User: How can a nanobody grip a helical surface where acidic side chains lie beside histidines and hydrophobic groups? The target is a bacterial DUF4164 family protein.

Target sequence: MGRTLIERRLRDVSDRLKAVARDLAVAEEQLAHFADDADEARLRALVSETPGAEQAHREAQRHAEAMRRHRDELVAEVRQLEAAQDDLLDRLVAAGT

Starting nanobody: EVQLVESGGGLVQPGGSLRLSCAASGFTINSPYPIGWVRRAPGKGEELVAYILLLPGITWYADSVKGRFTISADISKNTAYLQMNSLRVEDTAVYYCARVLLGRGRGVTYDYWGQGTLVTVSS

Folding the sequences together gives this model.
């Protein structure tokens, strides 16, 4: 792989990393929102003991779980992009003096 | 620039149905930001009715509309939809499409709004 191609791929990886990191920051705020909502719904279900309150708790918990999985996927993508960036930087150094 | 353009409002009888559309431009709705519907009626403040968060695929509904309204999206058209069934007089309002910001606690804010579309439910 030539130096010019390495530099182009490094720019692409770095741009993607910035975008995913921004999405991760948003997902962290959203996970906090859904987690707080699920906790409140849990407490209401404990007090109310109605089928409606239990259903609201299950729904809120499903949303928090879906958001947590999404956040974890973004964390994994950041780690993969960071590893790709490190590899391309090593190759770039090896290709130059 | 971000724009949200609503359509589909009108006059319907109680028990009727309407479908609202929100065409987005300046960003993709396949995003970490929910797109939702907020309504304003005389003597009432704004009410968040529903939102769809396509990443990771969450829909949310206010208790006042659960079971009657369905939010959906078509990514290829960059458009969100609100199917409103079993409409009641109290659903009469101006409906705004908005991009929703979900924060800590129960606070919800909006950074972009459409112009609104009027829905009137009356005999």
């Amino acid at each position: 792989m030539g130096r010019t191609l390495i530099e182009r791929r490094l720019r692409d990886v770095s741009d993607r990393l910035k975008a995913v990191a921004r999405d991760l920051a948003v997902a962290e705020e959203q996970l906090a929102h859904f987690a707080d909502d699920a906790d409140e719904a849990r407490l209401r279900a404990l007090v109310s003991e109605t089928p409606g309150a239990e259903q609201a708790h299950r729904e809120a918990q499903r949303h928090a779980e879906a958001m947590r999985r999404h956040r974890d996927e973004l964390v994994a993508e950041v780690r993969q992009l960071e590893a790709a960036q490190d590899d391309l930087l090593d190759r770039l150094v090896a290709a130059g003096t | 620039e971000v724009q949200l353009v609503e359509s589909g409002g009108g006059l319907v009888q109680p028990g009727g149905s309407l479908r609202l559309s929100c065409a987005a431009s300046g960003f993709t709705i396949n995003s970490p930001y929910p797109i939702g519907w907020v309504r304003r009626a005389p003597g009432k403040g704004e009410e968040l009715v529903a939102y769809i968060l396509l990443l990771p695929g969450i829909t949310w509904y206010a208790d006042s509309v659960k079971g009657r309204f369905t939010i959906s999206a078509d990514i290829s058209k960059n458009t969100a939809y609100l199917q409103m069934n079993s409409l009641r007089v109290e659903d009469t309002a101006v409906y705004y499409c908005a991009r929703v910001l979900l924060g800590r606690g129960r606070g919800v804010t909006y950074d972009y709004w459409g112009q609104g579309t009027l829905v009137t439910v009356s005999s």

Model: It has to cover nonpolar surface while leaving charged groups with water or a partner. Every structure and outcome here is computed, so read each effect on binding as a prediction, not a measurement. Numbering runs sequentially along each chain, without an antibody scheme.

User: Each step edits the best nanobody so far, the parent sequence. What does L55Y/R104T do? L55 in CDR2 grazes target H70, while R104 in CDR3 rests on target A32 and forms a salt bridge with D36.

Model: It ranks lower. Y55 gains packing on target H70 and a hydrogen bond to E73, but T104 only skims E29 and A32. Binder G105 loses its backbone hydrogen bonds, and L53 leaves target F34. These losses and the missing salt bridge probably outweigh the gains.

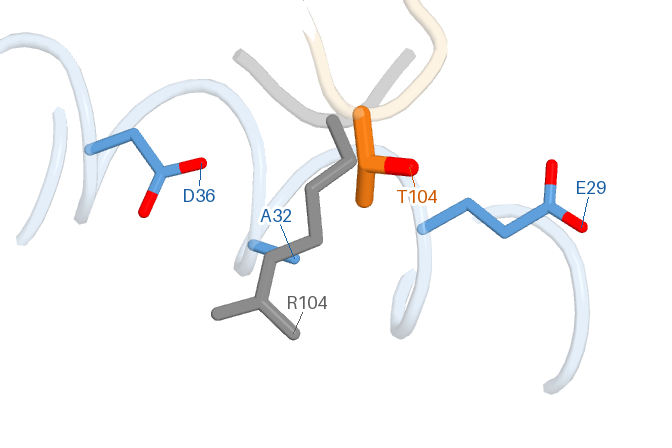
R104T beside target E29, A32 and D36, with the old side chain gray, the new one orange and target residues blue. Throughout, dashed lines are the polar contacts of just the one model drawn; some don't hold up in repeat predictions, and the text doesn't count them.

User: And Y33P/L55R? Y33 in CDR1 lies against target V26, and L55 has only that light touch on H70.

Model: Computed binding goes up, making this the parent sequence. R55 forms a salt bridge with target D23, P33 brushes Q30, and binder L53 gains packing on Q30. The new charge pair may help, although CDR3 loses some polar contacts and neither edit is tested alone.

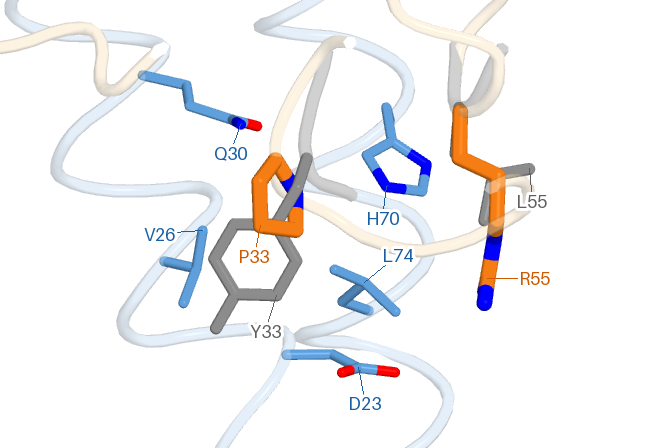
L55R and Y33P with target D23, V26, Q30, H70 and L74.

User: What about R55F/V108Y? R55 pairs with target D23, and V108 in CDR3 just reaches target H33.

Model: The pair is expected to reduce affinity. Y108 packs against target H33, but F55 hardly meets H70, and binder P32 and L53 lose contacts with target Q30. Added aromatic surface apparently fails to repay those losses and the broken salt bridge.

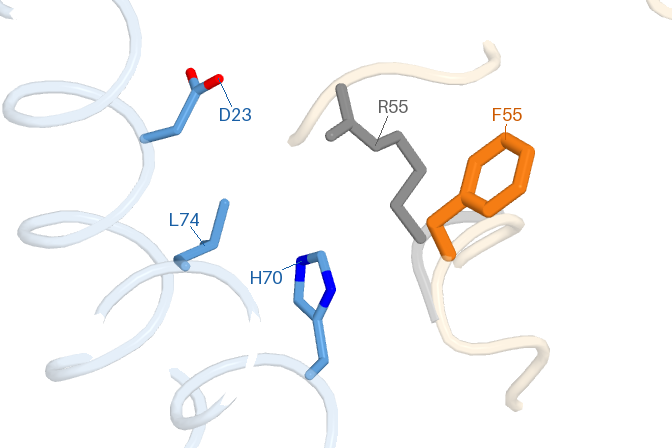
R55F with target D23, H70 and L74.

User: In CDR2, L53 sits on target Q30 and F34, and I58 on target F34, H63 and A66. How does L53H/I58T fare?

Model: It ranks far lower, with no reliable bound arrangement. Both edits put polar groups where aliphatic side chains cover target F34, which plausibly undermines a hydrophobic patch.

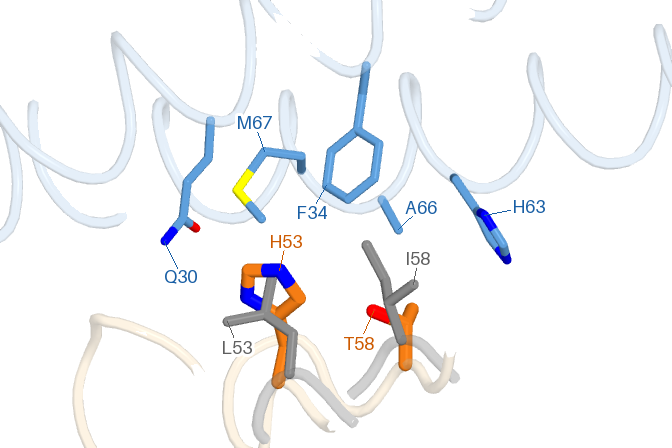
L53H and I58T with target Q30, F34, H63, A66 and M67.

User: Consider P33Y/L53N. P33 lightly touches target Q30, while L53 covers Q30 and F34.

Model: Computed binding goes down. Y33 regains target V26, and N53 hydrogen-bonds to Q30 but no longer covers F34. Trading that nonpolar contact for a polar one may be the cost.

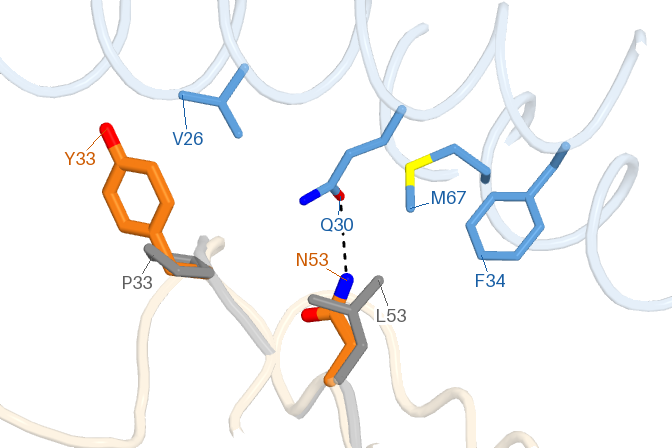
L53N and P33Y with target V26, Q30, F34 and M67.

User: What happens with P34Y/L102E? P34 in CDR1 skims target Q30, and L102 in CDR3 presses against target H33 and F34.

Model: The variant is far inferior by the score and cannot be placed with confidence. Burying a carboxylate against phenylalanine on an acidic target is likely costly, though replacing proline could also reshape CDR1.

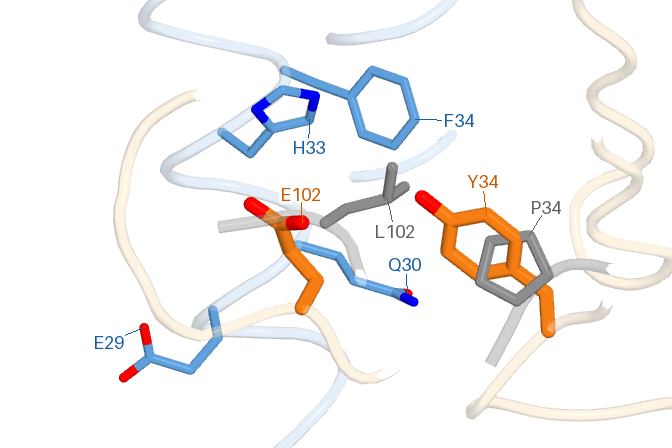
L102E and P34Y with target E29, Q30, H33 and F34.

User: And R104L/G105E? R104 contacts target A32 and D36, and the backbone of G105 hydrogen-bonds to D36.

Model: This ranks lower. L104 only grazes target E29, and E105 finds no steady partner. Removing a positive charge and adding a negative one probably suits this acidic stretch poorly.

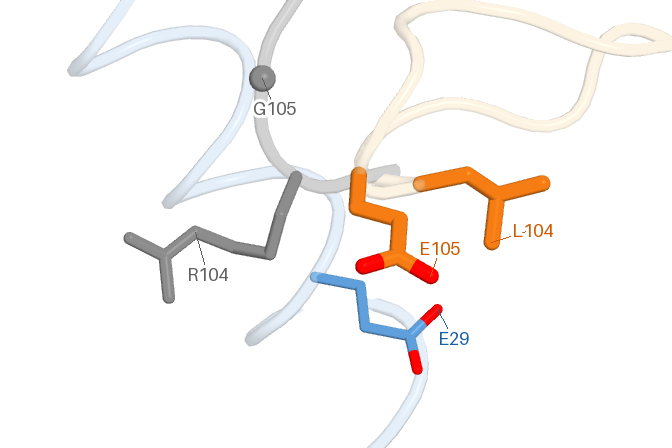
R104L and G105E near target E29, with the old binder laid onto the new pose.

User: P56 in CDR2 lies against target A66, M67 and H70, and I58 against target F34, H63 and A66. What does P56L/I58W do?

Model: Computed binding goes down sharply, leaving no dependable pose. Both replacements are hydrophobic but larger, so crowding is a reasonable guess.

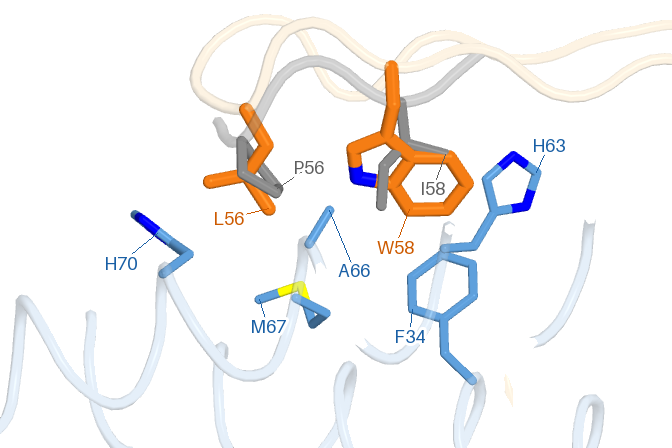
I58W and P56L with target F34, H63, A66, M67 and H70, the variant laid onto the earlier design's pose.

User: How about L53Y/L102T? Both leucines touch target F34, with L53 also on Q30 and L102 on H33.

Model: It is expected to reduce affinity greatly, and its placement is uncertain. A bulky phenol and a short polar side chain may fit around target F34 less well than the leucines do.

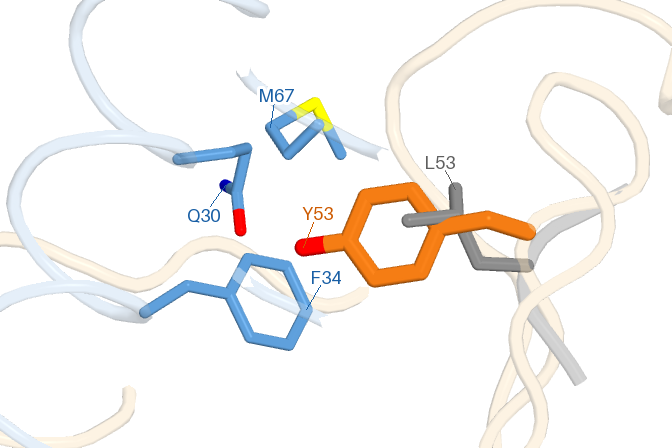
L53Y with target Q30, F34 and M67.

User: And L53F/R55A, given that L53 covers target Q30 and F34 and R55 pairs with target D23?

Model: It ranks far lower, without a trustworthy pose. Alanine cannot keep the salt bridge, and phenylalanine may be the wrong shape despite being nonpolar. Their effects cannot be separated here.

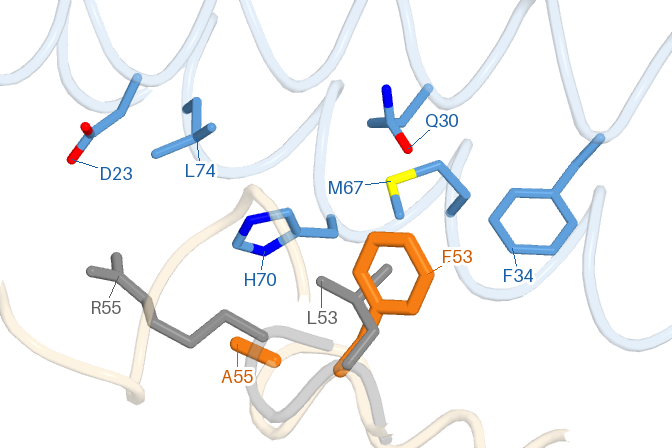
L53F and R55A with target D23, Q30, F34, M67, H70 and L74.

User: What comes of P33Y/P56V? P33 brushes target Q30, and P56 rests on target A66, M67 and H70.

Model: This step is superior by the score and becomes the parent sequence. Y33 again meets target V26, and V56 keeps proline's partners, although binder L53 loses its packing on target Q30 and F34. Restored CDR1 packing or a less constrained CDR2 backbone might explain the gain.

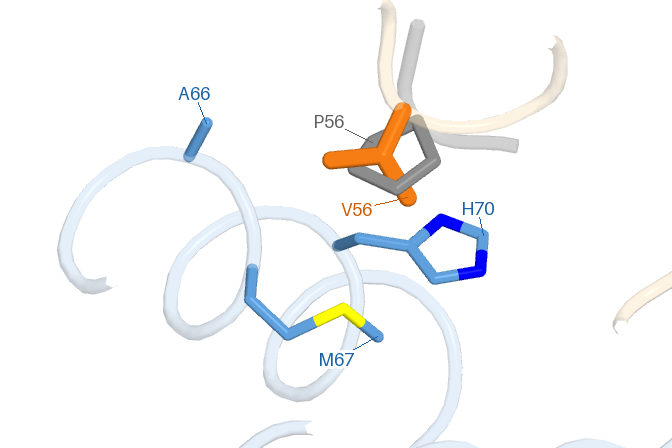
P56V with target A66, M67 and H70.

User: Consider P32Y/I58F. P32 in CDR1 touches target V26 and makes a backbone hydrogen bond to Q30, while I58 sits on target F34 and H63.

Model: Computed binding goes down, and the pose shifts. Y32 keeps the backbone bond but now lies on target M67 and H70, while F58 retains F34 and H63. Despite some new contacts, binder R55 loses target D23, Y51 loses F34 and V56 loses H70. The larger rings may push the nanobody out of register.

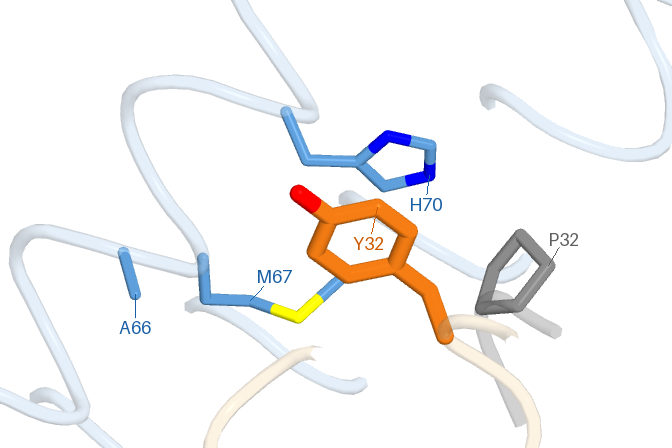
P32Y with target A66, M67 and H70, the old binder laid onto the new pose.

User: What about R55A/R106G? R55 pairs with target D23, and R106 in CDR3 packs and forms a salt bridge with target E40.

Model: The result is inferior by the score. A55 scarcely reaches target H70, and G106 only skims H33. Losing both salt bridges is the likely cause.

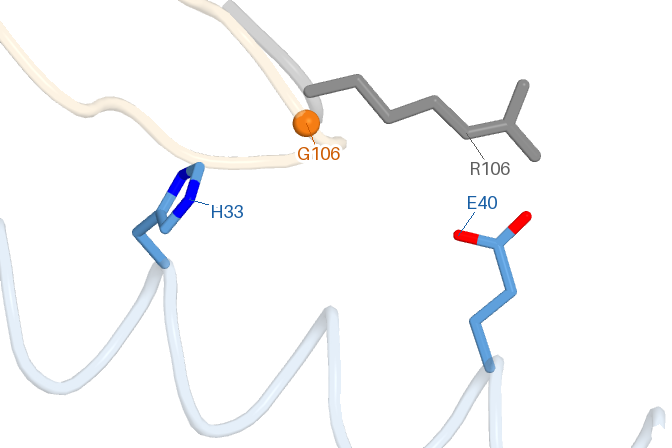
R106G with target H33 and E40.

User: In CDR3, the backbone of G103 hydrogen-bonds to target H33, which V108 only brushes. How does G103S/V108I fare?

Model: It is expected to enhance affinity and is carried forward. S103 keeps the backbone bond, and I108 now packs against target H33. Binder R104 gains a salt bridge and a backbone bond to target E29, although R106 loses its bridge to E40. Isoleucine may fill spare room while serine steadies the loop, but neither earns the credit alone.

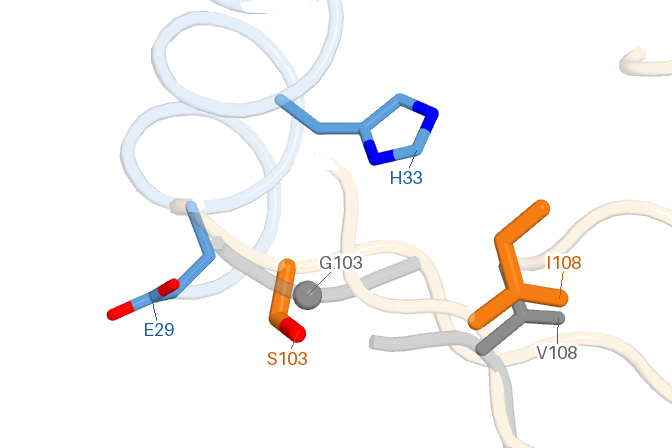
G103S and V108I with target E29 and H33.

User: And P32K/R106H? P32 contacts target V26 and Q30. R106 now lies along target D36, D37 and E40, pairing with D37 but sitting close to the like charge of R44.

Model: Computed binding is essentially unchanged, so the parent sequence stays. K32 keeps proline's contacts and adds a salt bridge to target D23, while H106 hydrogen-bonds to D37 and E40. A charge pair gained may offset one lost.

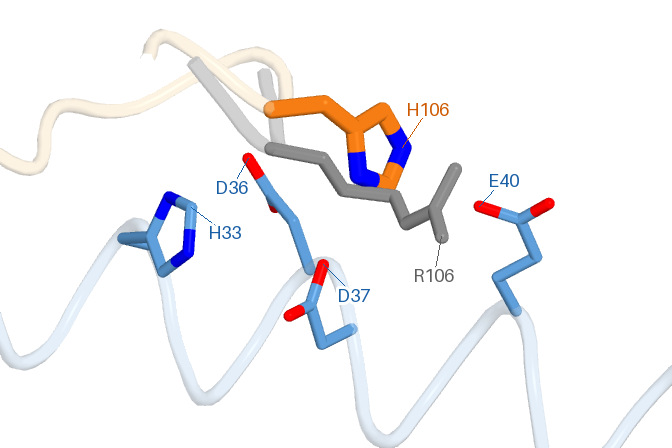
R106H with target H33, D36, D37 and E40.

User: What does I58S/G107A do? I58 covers target F34, H63 and A66, and the backbone of G107 in CDR3 hydrogen-bonds to target H33.

Model: It ranks far lower, and no convincing complex emerges. Serine removes much of a hydrophobic side chain, and alanine may disfavor a turn that glycine allows. Either could be responsible.

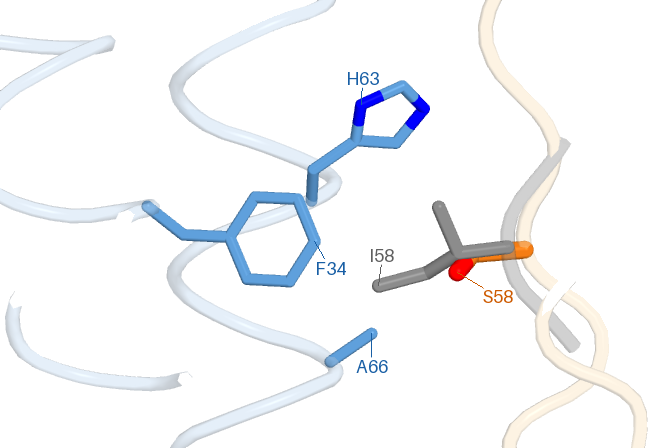
I58S with target F34, H63 and A66, the variant laid onto the earlier design's pose.

User: How about L102I/I108L? L102 rests on target H33 and F34, and I108 on H33.

Model: These edits are expected to reduce affinity. I102 keeps both partners and adds target Q30, but L108 only grazes H33. Binder S103 loses its bond to target H33, R104 its bridge to E29, and Y51 its packing on F34. Even at equal size, branching seems to affect how the loop sits.

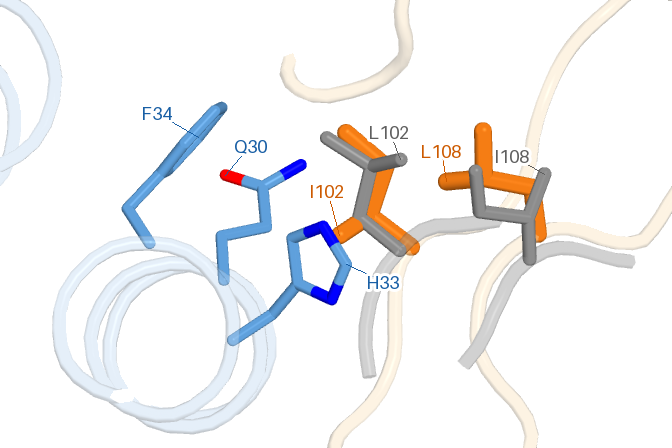
L102I and I108L with target Q30, H33 and F34.

User: Which design is best overall?

Model: The one carrying L55R/P56V/G103S/V108I, with Y33 restored. It ranks far higher than the start, and its predicted interface is confident.

Its sequence: EVQLVESGGGLVQPGGSLRLSCAASGFTINSPYPIGWVRRAPGKGEELVAYILLRVGITWYADSVKGRFTISADISKNTAYLQMNSLRVEDTAVYYCARVLLSRGRGITYDYWGQGTLVTVSS

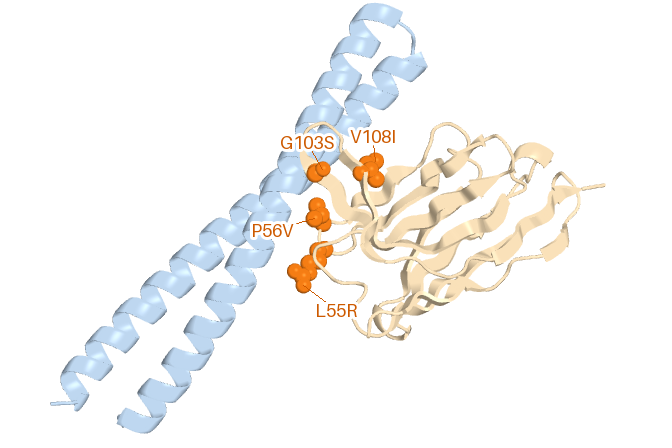
The whole final complex, with the target pale blue, the binder pale orange and side chains that differ from the start as orange spheres.

User: So what does this target want from a binder?

Model: The predictions favor a closely fitted nonpolar center. Binder Y51, I58 and L102 meet target F34, V56 covers target A66, M67 and H70, and P32 and Y33 rest on target V26. Target H33 takes packing from binder L102 and I108, plus backbone hydrogen bonds from S103 and G107.

Around that center, they favor positive side chains facing acids: binder R55 with target D23, R104 with E29, R106 with D37, and framework K66 with target E59. Histidine at 106 is tolerated alongside P32K.

Because the edits come in pairs, single-position lessons remain inferences. The predictions argue against polar or bulkier replacements at binder 53 and 58, polar ones at 102, acidic side chains in CDR3, and giving up R55 or R104. They favor keeping both the size and the branching of the aliphatic side chains around target H33 and F34.